The target is a bacterial DUF4422 domain-containing protein.

Target sequence: MDIKILIAMHKPYWHPDDPVYMPIHVGKKGKASIGLPGDDTGDNISDRNPAYCELTGVYWAWKNLKADYVGLVHYRRYFTHKGFFLRSILEKRKDILTGKDWEKILSSHPIVVADKRKYRIETNEAHYLHAHPREQLDVALNVIRKKYPEYEKGWNILMNRTWAHMFNMFVMRKDYFDEWCAWWFSVMFEVEKQVDLSEYPKPEQRWFIDELLLDVWLETKGYPYYECNVDYFEKQNWLKKGWSFIGRKLGSK

Starting binder: MSREELEAILAFLFFFLAEGLISIYMDDEKNLKVALDEERLTGELKEEVEEAMEKLRKVADTPEKRKKFIVRAYYVEHGKEDYLDDFD

Predicted complex (target, then binder):
Amino acid sequence: MDIKILIAMHKPYWHPDDPVYMPIHVGKKGKASIGLPGDDTGDNISDRNPAYCELTGVYWAWKNLKADYVGLVHYRRYFTHKGFFLRSILEKRKDILTGKDWEKILSSHPIVVADKRKYRIETNEAHYLHAHPREQLDVALNVIRKKYPEYEKGWNILMNRTWAHMFNMFVMRKDYFDEWCAWWFSVMFEVEKQVDLSEYPKPEQRWFIDELLLDVWLETKGYPYYECNVDYFEKQNWLKKGWSFIGRKLGSK
Amino acid sequence: MSREELEAILAFLFFFLAEGLISIYMDDEKNLKVALDEERLTGELKEEVEEAMEKLRKVADTPEKRKKFIVRAYYVEHGKEDYLDDFD
């Protein structure tokens, strides 16, 4: 079982040593080396990284990588074994899934995604529109209606529910990965033709709609998937500062 | 409110937001609200989250400030923390 899980990197940072993980410098075109292979070889969109972010690494893998399973994670977010919510206070790098863990999971589950993230009150559409201009959402839906009308049911299911599979994190058997990428990039390239990001403030000069499309694809296809725990490996800084809020209050009493 | 106190409140809220233990949204009157994972977030921590939100509402006293915070919260929820520096 040949498993390659991309780690999207844009700066030097720790990463696991297990051979299933493949650190890749996303958006490397025209940038100084950080000592890692880049997404700037072969058929690539590396120079579109300011708008596409980690998708430039995914595109590179889709066009150039040979593997039985392909995945995407981030240099600070990994699939991990499940644990107590407070145990994550101590960065538990040993809980990151190993090649042996992946072989076991993937033998029964050819599609792996992150655990549900719940907004609780807001639908995905409402939550998105509170944070972002509507144009990308409207254009993506129009692309779906015109080119992929069979996906509109999955779009409506995703947009009307109050949870999603976030982070653009997944591990998939190669045939599912190829199908996902073919659709994902077909939609996103059409959105790029119709949306001029230069008309927006700099913080909004990137794609946001791409992250919602995994769930549209999953709901449309009805493929079974395994929901896997995800952990964030820099929360100590927030915890230290946030614990001072609690500590000051308790000390004041 | 001091700058250090505000930073501690934001870090506190961002920790729970990144853990998926809270969600922050705007109600129909454009006020900042919090929804909690009631099974995992109880007792004194729940009360601390509500207090931090109340202090945040006092600082975010215009629609523009509330929108700016909601966009930052979206970034934290979606693993886009690296882009927070784009907000001034």
């Amino acid at each position: 079982m040949d498993i390659k899980i991309l780690i999207a990197m844009h700066k030097p940072y720790w990463h696991p040593d297990d051979p299933v993980y493949m650190p890749i410098h996303v958006g490397k075109k025209g940038k100084a080396s950080i000592g890692l292979p880049g997404d700037d070889t072969g058929d690539n969109i590396s120079d579109r990284n300011p708008a596409y972010c980690e998708l430039t690494g995914v595109y590179w893998a889709w066009k150039n990588l040979k593997a039985d399973y392909v995945g995407l994670v981030h240099y600070r977010r990994y699939f991990t074994h499940k644990g107590f919510f407070l145990r994550s206070i101590l960065e538990k790098r040993k809980d990151i899934l190993t090649g042996k863990d992946w072989e076991k999971i993937l033998s029964s589950h050819p599609i792996v995604v992150a655990d549900k993230r719940k907004y609780r009150i807001e639908t995905n559409e409402a939550h998105y529109l509170h944070a972002h201009p509507r144009e990308q959402l409207d254009v993506a839906l129009n692309v779906i209606r015109k080119k992929y009308p069979e996906y509109e049911k999955g779009w409506n299911i995703l947009m009307n529910r109050t949870w999603a599979h976030m982070f653009n994190m997944f591990v998939m058997r190669k045939d599912y990965f190829d199908e996902w990428c073919a659709w994902w990039f077909s939609v996103m390239f059409e959105v790029e033709k119709q949306v001029d990001l230069s008309e927006y403030p700099k913080p909004e000069q990137r794609w946001f709609i791409d992250e919602l499309l995994l769930d549209v694809w999953l709901e449309t296809k009805g493929y079974p998937y395994y929901e896997c725990n995800v952990d964030y490996f820099e929360k100590q800084n927030w915890l230290k500062k946030g614990w001072s809020f609690i500590g000051r209050k308790l000390g004041s009493k | 409110m001091s700058r250090e106190e505000l930073e501690a409140i934001l870090a506190f809220l961002f920790f729970f937001l990144a853990e998926g233990l809270i969600s922050i949204y705007m109600d129909d009157e454009k006020n900042l609200k919090v929804a909690l994972d009631e099974e995992r977030l109880t007792g004194e921590l729940k009360e601390e989250v509500e207090e931090a939100m109340e202090k945040l509402r006092k600082v975010a006293d215009t629609p523009e400030k509330r929108k700016k915070f909601i966009v930052r919260a979206y970034y934290v929820e979606h693993g886009k923390e690296d882009y927070l520096d784009d907000f001034d």

Every structure described here, and every gain, loss or tie in binding, is computed rather than measured.

## Trial 1

The binder's Tyr74 rests against target His127, Tyr128, Ala131 and His132, while its Glu77 hydrogen-bonds to that same His127. How does a variant with Tyr74→Gln and Glu77→Arg bind compared with the start?

It is predicted to bind more weakly, so the starting design remains the current lead. The new arginine keeps the hydrogen bond and adds others, but Gln74 loses target His127 and Tyr128. Giving up the broad aromatic ring may outweigh those additions.

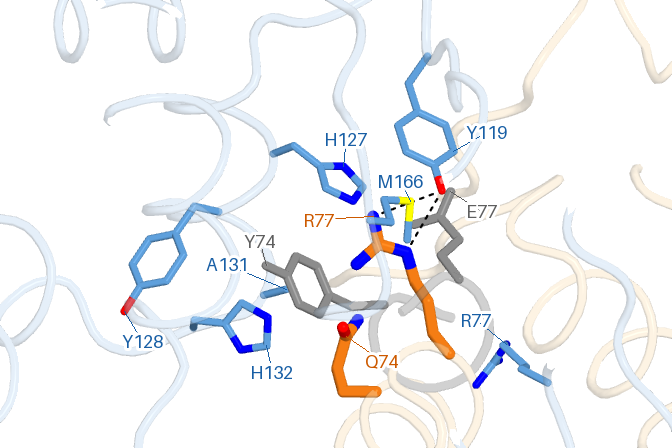
Tyr74→Gln and Glu77→Arg near target Tyr119, His127, Tyr128 and His132, with old side chains gray, new ones orange and target residues blue. The close-ups each come from a single predicted structure, whose polar contacts are dashed; some don't hold up in repeat predictions, and the text doesn't count them.

## Trial 2

On the binder's first strand, Ser23 hydrogen-bonds to target Lys118, Tyr119 and Arg120. In its second helix, Glu51 touches target Phe245 and pairs with Lys249. Do Ser23→Tyr and Glu51→Asp give better affinity?

No, predicted affinity is poorer, and both are dropped. Tyr23 bonds to target Glu122 and His127 instead, while the shorter Asp51 keeps the salt bridge but misses Phe245. Either change could be responsible.

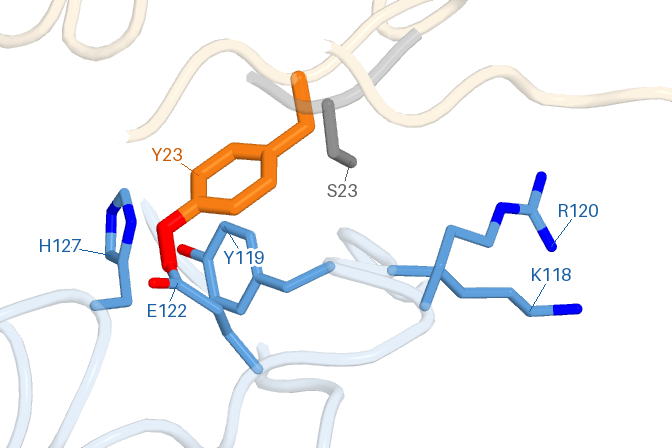
Ser23→Tyr beside target Lys118, Tyr119, Arg120, Glu122 and His127.

## Trial 3

The binder's loop residue Asp37 forms a salt bridge with target Arg120. In its third helix, His78 hydrogen-bonds to target Tyr119 and Glu211. Are Asp37→Tyr and His78→Ile likely to make it stickier?

No, it is expected to be far less sticky, and the lead stands. The variant cannot be placed reliably on the target, so its contacts are unknown. Tyrosine lacks aspartate's charge and isoleucine's side chain cannot hydrogen-bond, which may explain the loss.

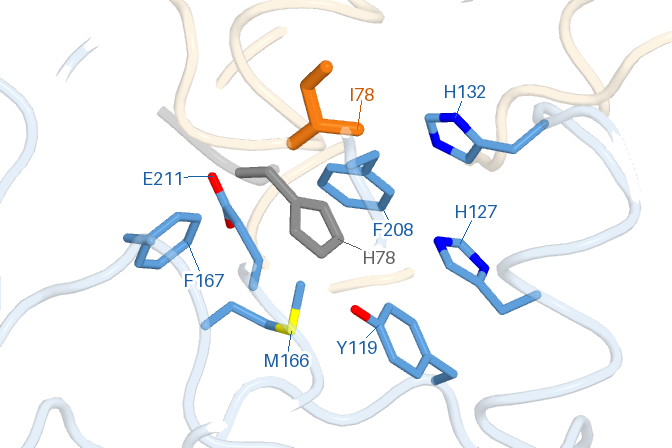
His78→Ile among target Tyr119, Met166, Phe167 and Glu211.

## Trial 4

In the binder's loops, Leu21 touches target Phe85 and Asp28 has no lasting partner. Is it true that Leu21→Lys and Asp28→Glu change binding very little?

No, computed binding improves, and this variant becomes the current lead. Lys21 still meets Phe85, as lysine's hydrocarbon stem allows, and Glu28 stays free. Elsewhere, binder Met26 gains a backbone hydrogen bond to target His130, but the replaced residues' own contacts do not explain the improvement.

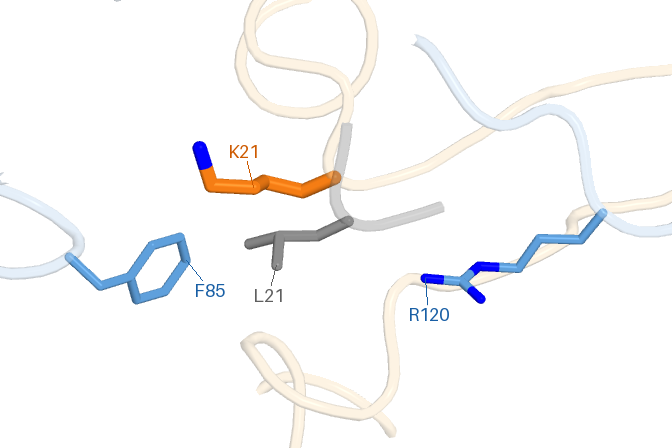
Leu21→Lys near target Phe85 and Arg120.

## Trial 5

Binder Glu77 and Glu81 now form salt bridges with target Arg117 and Arg76, respectively, while binder Met1 makes no stable contact. How does a variant with Met1→Tyr, Glu77→Ser and Glu81→Lys compare with the lead?

It is modelled to bind far more weakly and is discarded. Tyr1 finds no partner, Ser77 offers only a backbone hydrogen bond, and Lys81 sits near target Lys202. The likely cause is losing these salt bridges while bringing positive charge to an already positive surface.

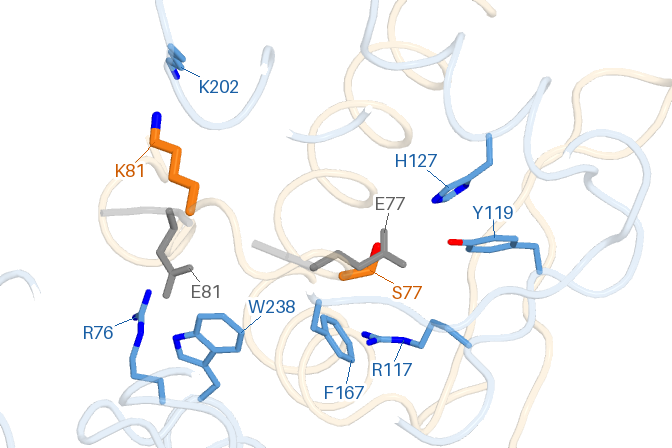
Glu77→Ser and Glu81→Lys with target Arg76, Arg117, His127 and Lys202.

## Trial 6

On the binder's second strand, Leu36 makes a backbone hydrogen bond to target Arg120, while binder Tyr74 still covers the patch around target His127. Do Leu36→Ile and Tyr74→Pro improve affinity?

No, predicted affinity is much poorer, so neither is kept. The binder shifts, Ile36 only grazes Arg120, and Pro74 loses target His127 and Tyr128. Proline, lacking a backbone amide hydrogen, may also distort the third helix.

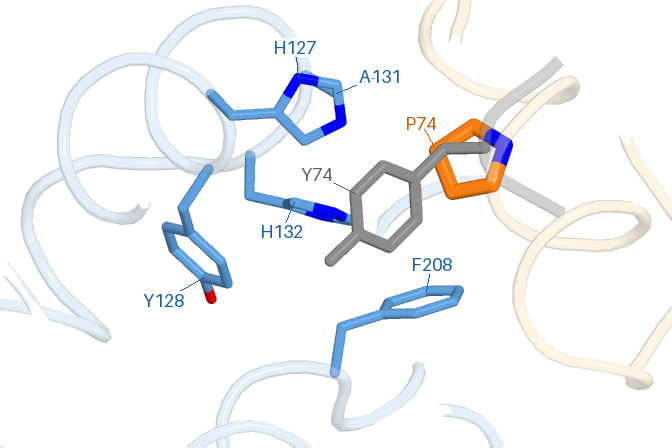
Tyr74→Pro against target His127, Tyr128, Ala131, His132 and Phe208.

## Trial 7

On the binder's strands, Ile24 brushes target His127 and Ala35 meets target Ile121. Its loop residue Gly79 skims target Arg76 and Arg77. Should Ile24→Ser, Ala35→Met and Gly79→Tyr make it stickier?

No, it is predicted to be much less sticky, leaving the lead unchanged. Ser24 makes little contact, yet Met35 adds target Glu122, and Tyr79 lies against target Arg77, Phe167 and Tyr232. These extra contacts do not explain the drop; perhaps the loop needs glycine's flexibility.

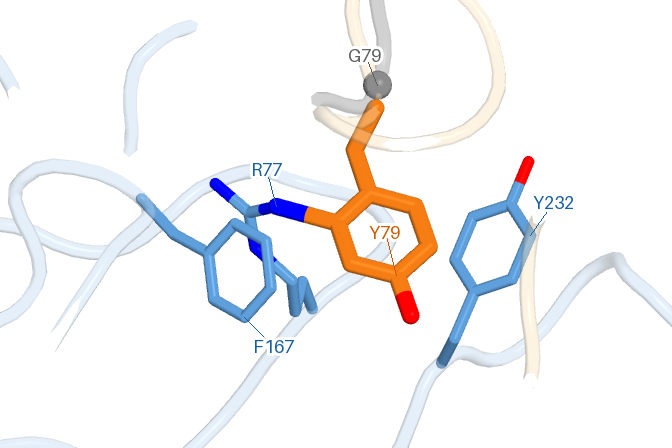
Gly79→Tyr beside target Arg77, Phe167 and Tyr232.

## Trial 8

The binder's strand residue Tyr25 leans on target Ile121 and Glu122, and its loop residue Arg40 just reaches target Phe85. Is it true that Tyr25→Val and Arg40→Lys make little difference?

No, predicted binding improves, and both join the lead. Val25 keeps the old partners and adds target Tyr119, while Lys40 forms a salt bridge with target Asp115. Valine's preference for strands and the new charge pair could each contribute.

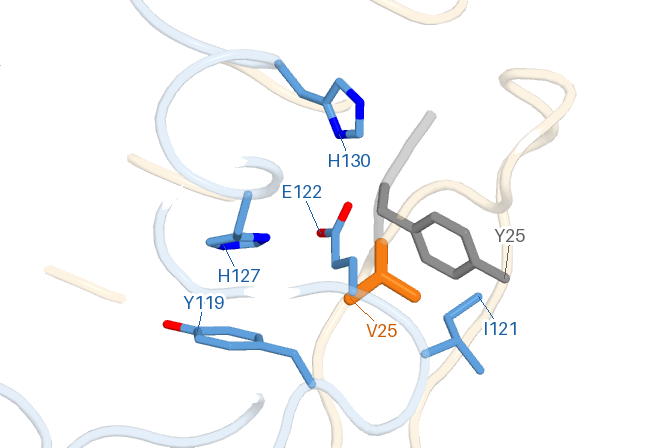
Tyr25→Val near target Tyr119, Ile121 and Glu122.

## Trial 9

In the binder's first helix, Ala11 touches target Trp238 and Lys241; in its second, Ala52 touches target Phe245. How does it bind with Ala11→Asn and Ala52→Ile?

It is computed to bind about as well as the lead, which stays in place. Neither larger residue holds a lasting contact. The alanine contacts may matter little, or gains elsewhere, such as binder Glu19 meeting target Tyr232, may compensate.

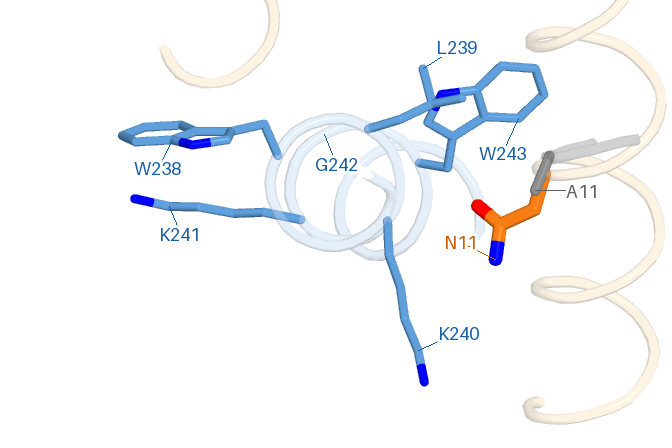
Ala11→Asn alongside target residues Trp238 through Trp243.

## Trial 10

The binder's first-helix Phe15 contacts target Glu234, Trp238 and Leu239. Its Leu36 bonds to target Arg120, and its third-helix Ile70 touches target His130 and Ala131. Do Phe15→Arg, Leu36→Val and Ile70→Phe give better affinity?

Yes, predicted affinity is better, and all three carry forward. Phe70 adds target His127, Val36 preserves the backbone bond, and Arg15 merely brushes target Leu86. The binder also shifts, bringing its Glu7 onto target Trp243 and its Leu10 onto target Ile246. Either the ring's wider reach or this repositioning could account for the gain.

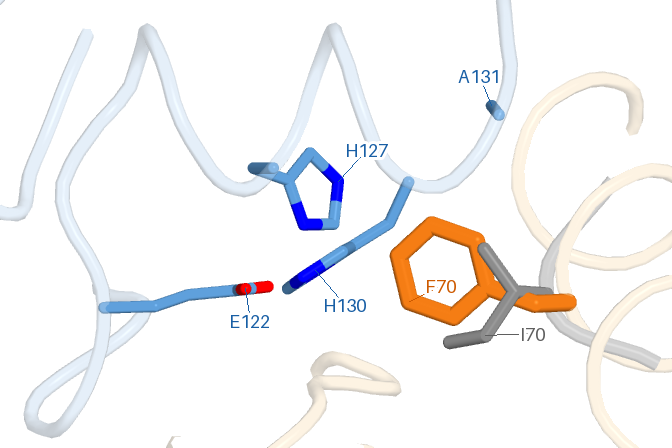
Ile70→Phe with target Glu122, His127, His130 and Ala131.

## Trial 11

Binder Glu19, in the first helix, now lies against target Tyr232, and binder Phe70 spans target His127, His130 and Ala131. Are Glu19→Met and Phe70→Thr likely to add stickiness?

No, the variant is expected to be less sticky and is set aside. The binder shifts, and Met19 adds target Ile89, but Thr70 makes only a hydrogen bond to the backbone of His130. Threonine is probably too small to cover this patch.

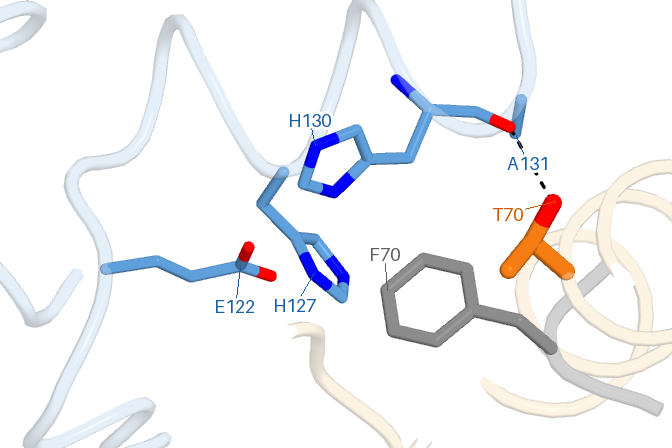
Phe70→Thr near target Glu122, His127, His130 and Ala131.

## Trial 12

The binder's Glu7 hydrogen-bonds to target Trp243, its Glu19 meets target Tyr232, and its third-helix Lys68 grazes target Lys249. Is it true that Glu7→Leu, Glu19→Asn and Lys68→Met hardly change binding?

Yes, computed binding is about equal, so the lead is retained. Leu7 nestles among target Leu239, Gly242, Trp243 and Ile246, Met68 meets target Lys249 and Leu250, and Asn19 nearly lets go of Tyr232. The added hydrophobic contact may simply offset what the glutamates provide.

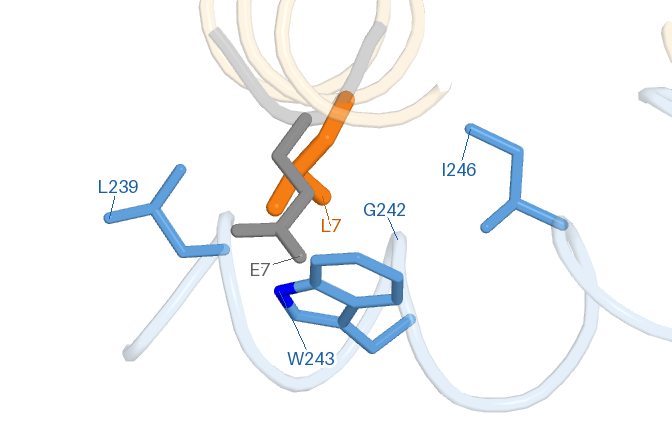
Glu7→Leu among target Leu239, Gly242, Trp243 and Ile246.

## Trial 13

The binder's Ser23 now hydrogen-bonds to target Arg117. In its third helix, Arg72 touches target Ile246 and Tyr74 holds its original patch. How does a variant with Ser23→Asp, Arg72→Tyr and Tyr74→Asn compare?

It is predicted to bind more weakly and is not adopted. Asp23 gains a salt bridge to Arg117 and Tyr72 adds target Phe245, but Asn74 loses target His127 and Tyr128, as glutamine and proline do. That pattern suggests the Tyr74 ring matters, though no trial isolates it.

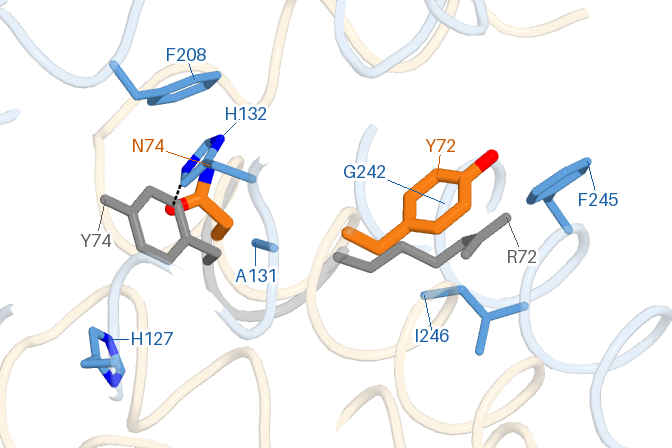
Tyr74→Asn and Arg72→Tyr with target His127, His132, Phe245 and Ile246.

## Trial 14

The binder's Lys21 touches target Phe85, its Lys40 pairs with target Asp115, and its Phe70 reaches target His127. Does restoring the starting residues with Lys21→Leu, Lys40→Arg and Phe70→Ile improve affinity?

No, modelled affinity is poorer, and the lead holds. Leu21 keeps Phe85, but Arg40 lacks the salt bridge and Ile70 misses His127. These losses plausibly explain the decline, though their shares cannot be separated.

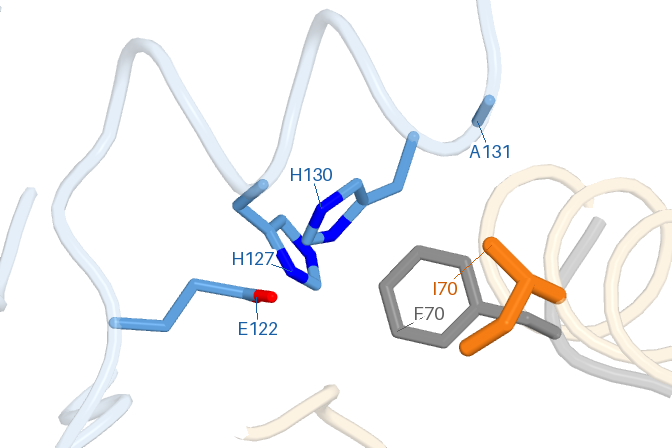
Phe70→Ile beside target Glu122, His127, His130 and Ala131.

## The resulting design

The best design comes from trial 10 and carries Phe15→Arg, Leu21→Lys, Tyr25→Val, Asp28→Glu, Leu36→Val, Arg40→Lys and Ile70→Phe. It is predicted to bind far better than the start, with a confidently modelled interface.

Final binder: MSREELEAILAFLFRFLAEGKISIVMDEEKNLKVAVDEEKLTGELKEEVEEAMEKLRKVADTPEKRKKFFVRAYYVEHGKEDYLDDFD

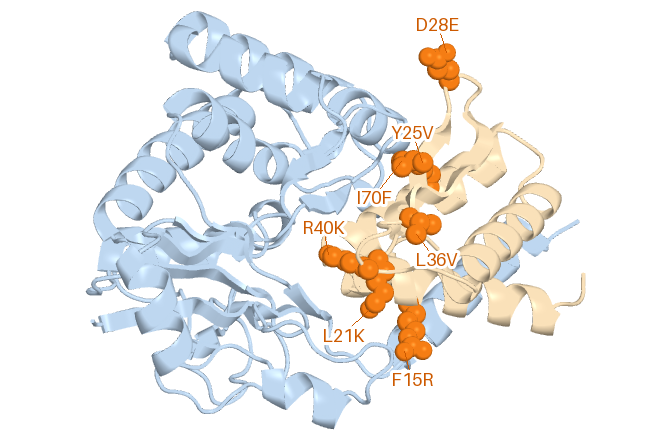
The final complex, with the target pale blue, the binder pale orange and side chains that differ from the start as orange spheres.

Because the replacements come in groups, lessons about single positions are inferences. The predictions favor aromatic rings at binder positions 70 and 74, covering target His127, Tyr128, His130, Ala131 and His132. Along the binder's strands, they favor a small serine at 23, valine at 25 and an intact backbone bond from 36 to target Arg120. In its loops, they favor lysines at 21 and 40, facing target Phe85 and Asp115.

They also favor glutamates at binder positions 77 and 81, opposite target Arg117 and Arg76, with a hydrogen-bonding histidine at 78 facing target Glu211 and a glycine at 79. Binder Lys80, Asp82 and Asp86 supply further salt bridges, though these positions are untested. The changes to avoid are shrinking the aromatic residues, putting proline in the third helix, crowding the glycine loop, and removing or reversing the charges that meet the target's arginines.